The target is a halobacterial output domain-containing protein from unclassified Caldilineaceae, possibly a single domain of it: MPVADGNRQAAARQVLAERLSVVPDSLEFVSEQAVQWSDTSLGCPEPDKAYATVIVPGYRITFQHDGSQYEVHTADETGEDATYPPVSCEGG

The starting binder is a nanobody (VHH): QVQLVESGGGLAQAGGSLRLSCAASGRTDSIYSVAWFRQPPGKEREFVAAGRWRGSSTYYADSVKGRFTISRDNAKNTVYLQMNSLKPEDTAVYYCAAGETAGYRPYGYYVYWGQGTQVTVSS

This is the structural model for those sequences.
Amino acid sequence: MPVADGNRQAAARQVLAERLSVVPDSLEFVSEQAVQWSDTSLGCPEPDKAYATVIVPGYRITFQHDGSQYEVHTADETGEDATYPPVSCEGG
Amino acid sequence: QVQLVESGGGLAQAGGSLRLSCAASGRTDSIYSVAWFRQPPGKEREFVAAGRWRGSSTYYADSVKGRFTISRDNAKNTVYLQMNSLKPEDTAVYYCAAGETAGYRPYGYYVYWGQGTQVTVSS
């Protein structure tokens, strides 16, 4: 996944755009909140998967698209060096 | 398919050092993240250290921070765990694990596991 400029918001935008099949510029940034994730799923666990139970400092980034809000969960590192790159959970 | 094989375990004195190796083979281009876990006698497997297969981002359990270092040698497709200032509490079977990228993003979970190597630290 390419990350322009190594920017956290840009990395999150790219991940969400790919998930929603939209152009990145159509996503409107809403907010960014610091979070301490309890494991390497970054708050987006899948059933029956083995995660590492380690505190991962990161962020919850919210975007808006077509009247709906979507979250992307990140670690502090989000570029090519990141061990746990941004993830987007299915909206509920 | 990825195969992981650990080596370098054995006996150490408290305060000593050991270096574990984890050789990866097969589809190693699909590996994204690597980790070491350990299982102490009579306890559940616990996280030790994690990092990128190709990069420098790392995470450590509080119990090993400052004493253990995860690293790798790209030319050898090998991950290392340098264990310094060993304590009897570090006695465990150590496992290498790898996560992979699939679809549009890498996983935060570990799919491939080695057979384990025993580390015993005596006082």
């Amino acid at each position: 996944m390419p990350v322009a400029d190594g920017n956290r918001q840009a990395a999150a935008r790219q991940v969400l755009a790919e998930r929603l099949s939209v152009v990145p510029d159509s996503l409107e940034f809403v907010s960014e909140q610091a979070v301490q994730w309890s494991d390497t799923s970054l708050g987006c666990p899948e059933p029956d998967k083995a995660y590492a139970t380690v505190i991962v400092p990161g962020y919850r980034i919210t975007f808006q698209h077509d009247g709906s809000q979507y979250e992307v969960h990140t670690a502090d590192e989000t570029g090519e060096d990141a061990t746990y790159p941004p993830v987007s959970c299915e909206g509920g | 398919q990825v195969q992981l094989v650990e080596s370098g375990g054995g006996l150490a004195q408290a305060g000593g050092s050991l270096r574990l190796s984890c050789a990866a083979s097969g589809r190693t281009d699909s590996i994204y993240s690597v980790a070491w876990f350990r299982q102490p006698p009579g306890k559940e497997r616990e996280f030790v250290a994690a990092g990128r297969w190709r990069g420098s981002s790392t995470y450590y359990a509080d119990s090993v921070k400052g004493r253990f270092t995860i690293s790798r040698d790209n030319a050898k497709n090998t991950v290392y765990l340098q264990m310094n200032s060993l304590k009897p509490e570090d006695t465990a079977v150590y496992y290498c694990a790898a996560g992979e990228t699939a679809g549009y993003r890498p996983y935060g979970y570990y799919v491939y596991w080695g057979q384990g190597t025993q580390v015993t630290v005596s006082s």

Residues are numbered sequentially along each chain, without an antibody numbering scheme. The site is mostly loops. The binder's CDR1 and CDR2 meet target Glu80 to Pro85, its framework Phe37 and Phe47 cover the patch at target Ala52 and Val54, and its CDR3 reaches target Thr40, Lys49 to Tyr51, Tyr84 and Pro85. All structures and outcomes here are computed, and none has been tested experimentally. Each step alters the incumbent, the best design so far.

## Step 1

Q: What do Arg52Pro in the binder's CDR2 and Tyr107Arg in its CDR3 do?

A: Predicted affinity rises, and this becomes the incumbent. Pro52 keeps Arg52's packing against target Thr83 but gives up its hydrogen bonds and its contacts with target Glu80 to Ala82. Tyr107 has no steady partner, whereas Arg107 forms a salt bridge with target Glu46. That charge pair may outweigh the losses, though neither change is tested alone.

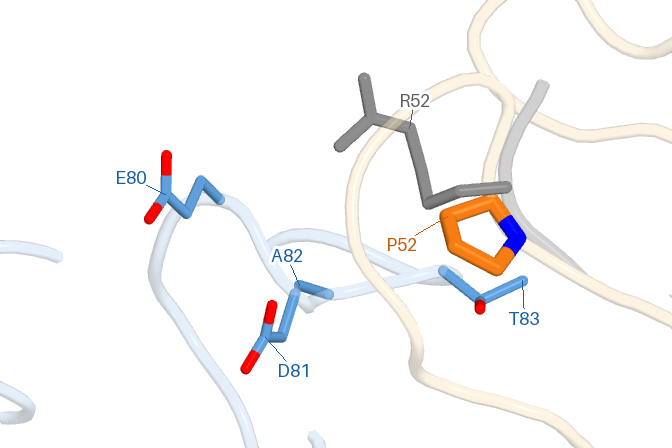
Arg52Pro, with the old side chain gray, the new one orange, and target Glu80 to Thr83 blue. In every panel, a dashed line is a polar contact in that particular model; a bond that most other predictions lack is treated as absent in the text.

## Step 2

Q: What follows from Thr58Ser and Arg107Leu?

A: Predicted affinity falls sharply, and no reliable binding pose emerges. Thr58 only grazes target Thr83, while leucine cannot replace Arg107's salt bridge to target Glu46, plausibly part of the cost.

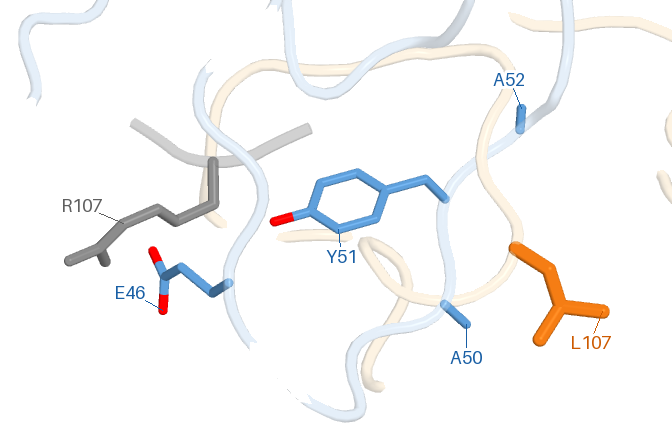
Arg107Leu overlaid on the incumbent's pose, near target Glu46 and Tyr51.

## Step 3

Q: How does CDR2 respond to Gly51Glu and Pro52His?

A: Predicted affinity falls steeply, leaving the binder's placement uncertain. Both original residues lie by target Thr83. Glutamate adds bulk and charge where there was no side chain, which may disturb the fit.

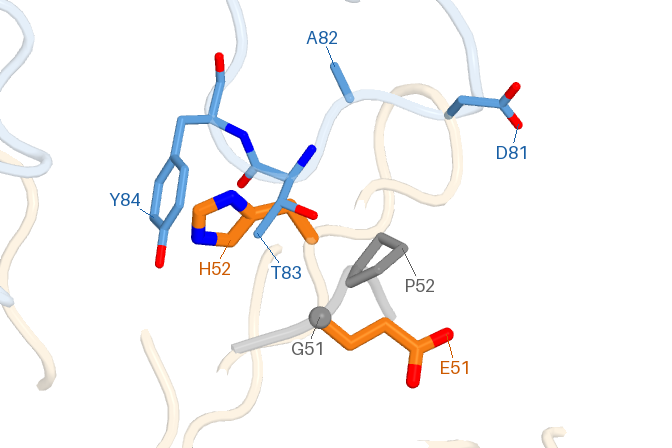
Pro52His and Gly51Glu overlaid on the incumbent's pose, beside target Asp81 to Tyr84.

## Step 4

Q: What about Pro52Trp with Gly108Arg?

A: There is a large fall in predicted affinity, with no dependable pose. Pro52 rests on target Thr83, and Gly108's backbone hydrogen-bonds to target Thr40. Bigger side chains could obstruct either approach.

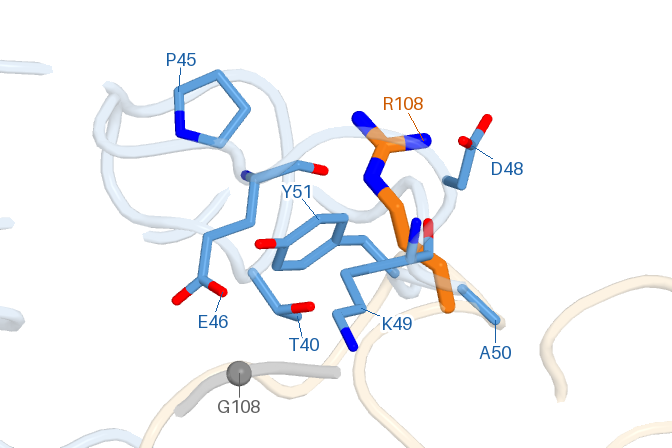
Gly108Arg overlaid on the incumbent's pose, near target Thr40, Glu46 and Tyr51.

## Step 5

Q: How do Ser33Arg in CDR1 and Ser56Asn in CDR2 fare?

A: Predicted affinity falls heavily, and the complex is uncertain. Ser33 only brushes target Thr83 and Tyr84, and Ser56 target Asp81, so the old contacts do not explain the drop.

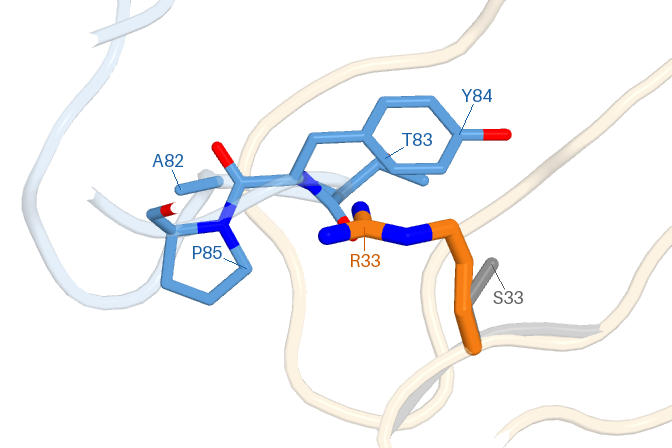
Ser33Arg overlaid on the incumbent's pose, beside target Ala82 to Pro85.

## Step 6

Q: What happens with Arg107Gly and Tyr110Glu in CDR3?

A: Predicted affinity falls sharply, without a convincing pose. Glycine cannot pair with target Glu46. Tyr110 hydrogen-bonds to target Tyr84 and, backbone to backbone, to target Ala50, and a charged, nonaromatic replacement may suit that spot poorly.

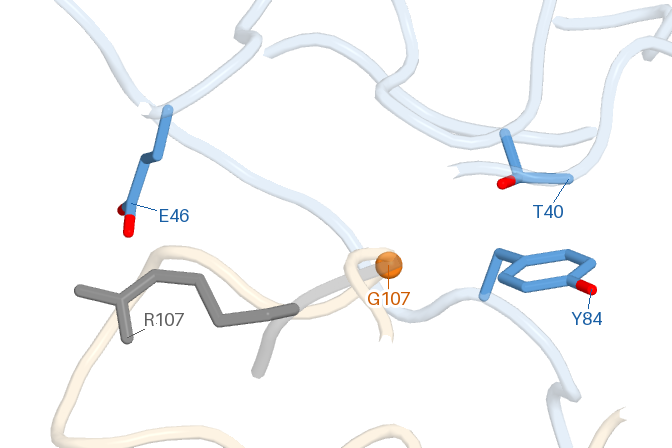
Arg107Gly with target Thr40, Glu46 and Tyr84.

## Step 7

Q: What comes of the ring swaps Tyr104His and Tyr110Trp?

A: Predicted affinity falls far, and the binder cannot be placed reliably. Tyr104 lies against target Glu18, while Tyr110 links target Ala50 and Tyr84. Both swaps alter ring shape and remove a hydroxyl, so either could be responsible.

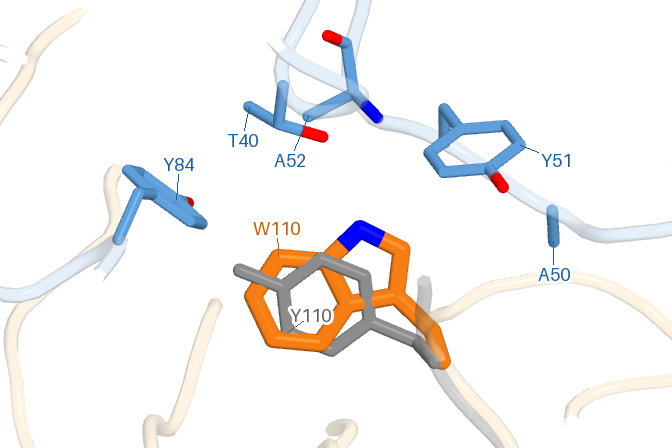
Tyr110Trp overlaid on the incumbent's pose, near target Ala50 and Tyr84.

## Step 8

Q: What is the effect of Gly55His and Pro106Trp?

A: A steep fall in predicted affinity follows, with no trustworthy pose. Gly55 scarcely reaches target Asp81, but Pro106 sits against target Pro85. Tryptophan may spoil that compact contact or the shape of CDR3.

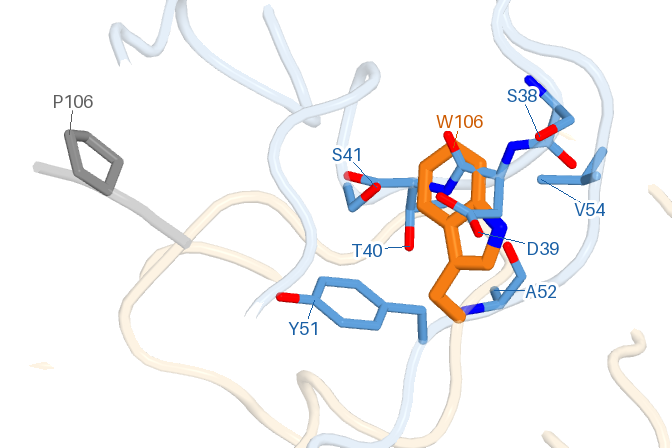
Pro106Trp overlaid on the incumbent's pose, near target Thr40, Tyr51 and Val54.

## Step 9

Q: Where do Tyr32His and Arg105Ser lead?

A: Predicted affinity falls greatly, and the pose is in doubt. Tyr32 leans on target Pro85, which the smaller, more polar histidine may cover less well. Arg105 only skims target Ser88 here, though its loss could also matter.

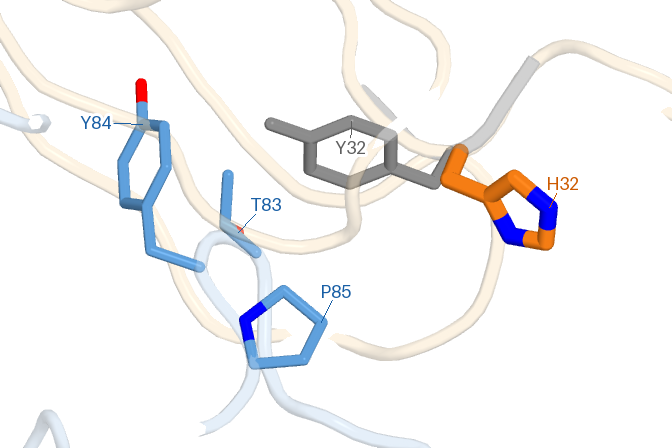
Tyr32His overlaid on the incumbent's pose, beside target Thr83 to Pro85.

## Step 10

Q: How does CDR3 respond to Thr101Gly and Tyr104Arg?

A: Predicted affinity rises, and both changes join those from step 1 in the incumbent. Tyr104's packing against target Glu18 disappears, and neither new residue has a steady partner, so contacts do not explain the gain. Loop flexibility or added positive charge near an acidic surface might contribute.

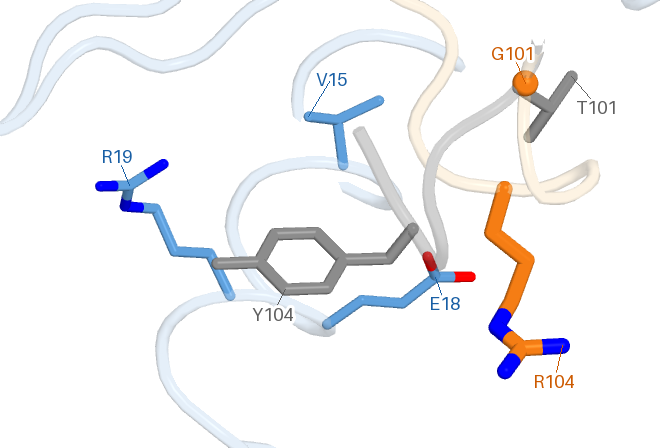
Tyr104Arg and Thr101Gly with target Val15, Glu18 and Arg19.

## Step 11

Q: What do Ser33Asp and Gly51Arg do?

A: Predicted affinity falls sharply. Ser33 now packs against target Thr83, whereas Asp33 merely brushes target Tyr84, and Arg51 finds no lasting partner. Binder Ser57 also loses its backbone hydrogen bond to Thr83, suggesting that the charged side chains unsettle this region.

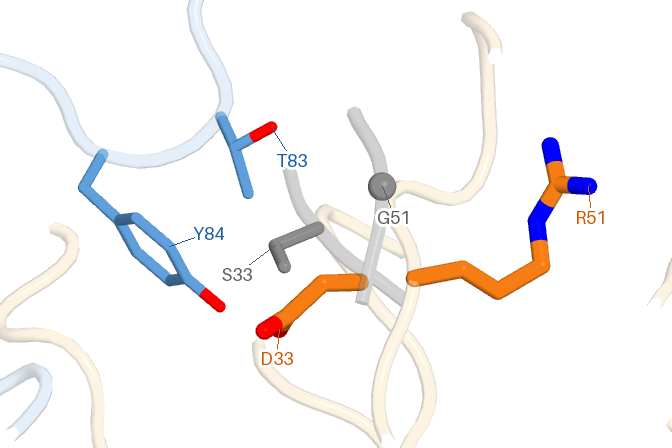
Ser33Asp and Gly51Arg beside target Thr83 and Tyr84.

## Step 12

Q: What about Ser33His with Ser57His?

A: Predicted affinity rises, making this the incumbent. His33 hydrogen-bonds to the backbone of target Thr83 and packs against Thr83 and Tyr84. His57 keeps serine's contacts with target Glu77 and Thr83, adding packing and a bond between backbones at target Asp81. Binder Ser56 also gains a backbone bond to Asp81. Histidine's mix of flat surface and hydrogen bonding seems to suit this loop, though the credit cannot be divided.

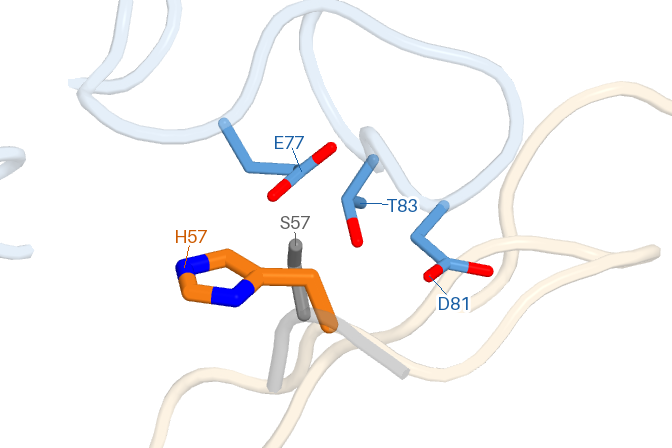
Ser57His with target Glu77, Asp81 and Thr83.

## Step 13

Q: How do Ser56His and Gly108Gln fare?

A: Predicted affinity falls steeply. Gln108 touches target Thr40, Tyr51, Tyr84, Pro85 and Val87 and bonds to Pro85's backbone, but glycine's backbone bond to Thr40 is gone. Binder positions 56 and 57 also lose their backbone bonds to target Asp81. The extra packing apparently cannot compensate.

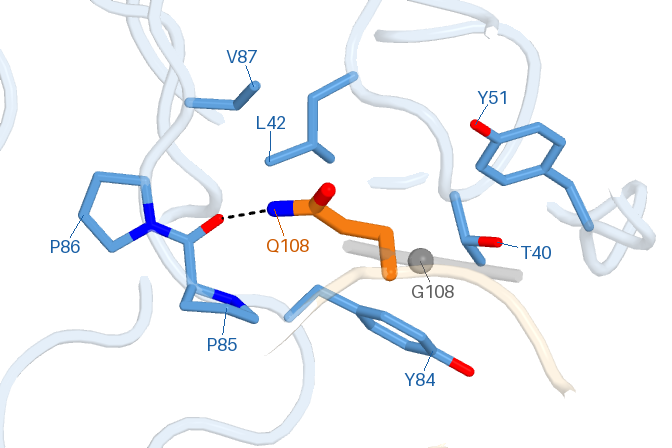
Gly108Gln among target Thr40, Tyr51, Tyr84 and Pro85.

## Step 14

Q: What follows from Arg54His and Arg105Val?

A: Predicted affinity falls. Position 54 only grazes target Glu80 either way. In this incumbent, Arg105 packs against target Val15 and forms a salt bridge with target Glu18, while the short, neutral valine hardly reaches that helix. Binder Arg104 takes over the bridge, seemingly an incomplete substitute, and binder Arg107 loses contact with target Val87.

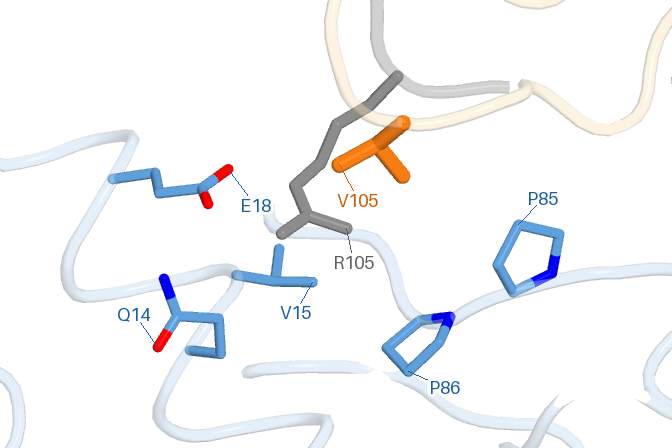
Arg105Val near target Val15, Glu18 and Pro86.

## Step 15

Q: What happens with Pro52Ile and Tyr59Glu?

A: Predicted affinity falls heavily, and the binder docks differently. Ile52 moves from target Thr83 to Ser21, Val22 and Val23, and Glu59 meets target Ser26. Tyr59's ring spans target Val56, Thr83 and Tyr84, so replacing it with an acid may remove an anchor.

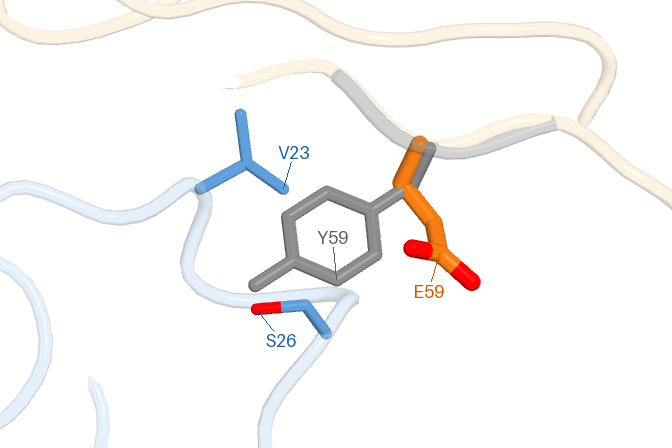
Tyr59Glu near target Val23 and Ser26, with the old binder overlaid on the new pose.

## Step 16

Q: What is the effect of Arg105Leu and Gly108Asn?

A: Predicted affinity falls a long way. Leu105 loses target Val15 and Glu18, although binder Arg104 again picks up the salt bridge. Asn108 keeps the bond to target Thr40 and adds contacts with target Tyr84 and Pro85, yet binder Ser56 and His57 let go of target Asp81. The cost may thus extend into CDR2.

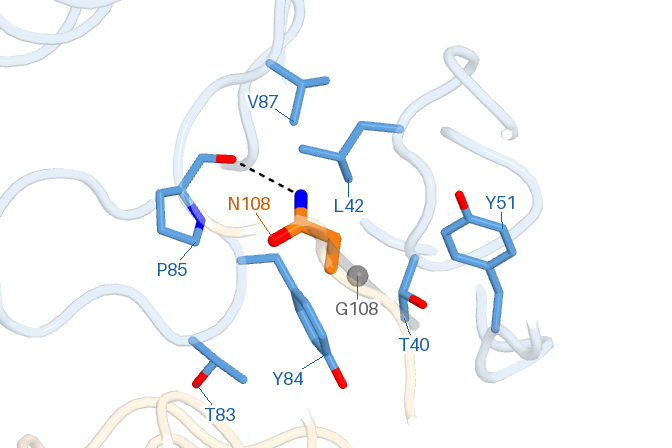
Gly108Asn among target Thr40, Tyr84 and Pro85.

## Step 17

Q: And if Gly108Asn comes with Tyr110Phe?

A: Predicted affinity falls sharply. Phe110 keeps the backbone bond to target Ala50 but, lacking a hydroxyl, loses the bond to target Tyr84. Asn108 bonds to target Thr40 and packs against target Tyr51 and Tyr84. Binder His33 and Ser56 lose their bonds to target Thr83 and Asp81, respectively, again suggesting disruption beyond CDR3.

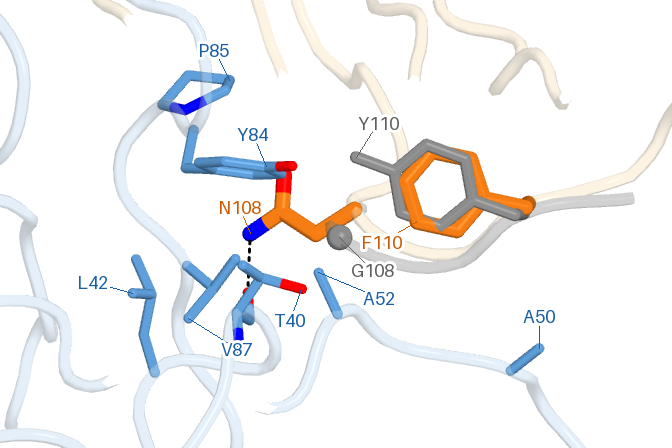
Gly108Asn and Tyr110Phe near target Thr40, Ala50 and Tyr84.

## Step 18

Q: Where do Tyr32Lys and Tyr109Val lead?

A: Predicted affinity falls greatly, and the pose shifts. Lys32 loses tyrosine's hold on target Ala82 and Pro85, while Val109 still meets target Lys49 and Tyr51. Binder His33 releases target Thr83, and binder Arg105 comes close to target Lys49, where the like charges probably repel.

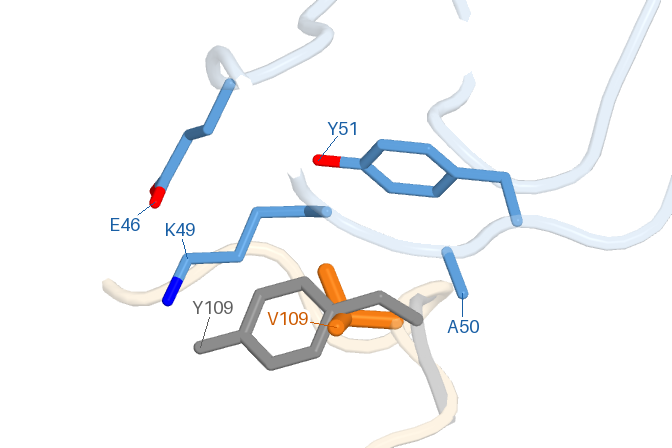
Tyr109Val beside target Lys49, Ala50 and Tyr51.

## The resulting design

The best design is the incumbent from step 12, with predicted affinity far above the start and a confidently modelled interface. It carries Ser33His, Arg52Pro, Ser57His, Thr101Gly, Tyr104Arg and Tyr107Arg: QVQLVESGGGLAQAGGSLRLSCAASGRTDSIYHVAWFRQPPGKEREFVAAGPWRGSHTYYADSVKGRFTISRDNAKNTVYLQMNSLKPEDTAVYYCAAGEGAGRRPRGYYVYWGQGTQVTVSS

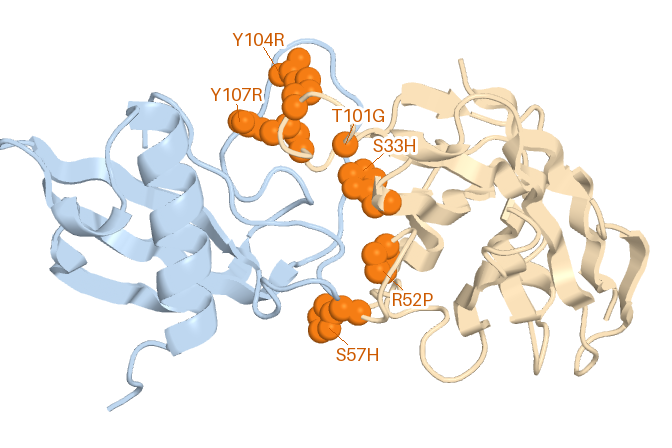
The final complex, with the target pale blue, the binder pale orange and the changed side chains as orange spheres.

## What this target wants

Because changes come in pairs, preferences at single positions are inferences. The predictions favor rings and hydrogen bonds along target Asp81 to Pro85, supplied by binder Tyr32, His33, His57 and Tyr59, with compact prolines at 52 and 106. They favor arginine at binder 105 and 107, facing target Glu18 and Glu46. Aromatic binder residues Phe37, Phe47 and Tyr109 cover the target stretch from Lys49 to Val54, while binder Tyr110 bonds to target Ala50 and Tyr84.

The predictions also favor keeping glycine at binder 51 and 108, even though larger residues at 108 can add contacts. They argue against charge at binder 33, replacing the tyrosines that meet the target, and trading backbone hydrogen bonds to target Thr40, Asp81 or Thr83 for extra bulk.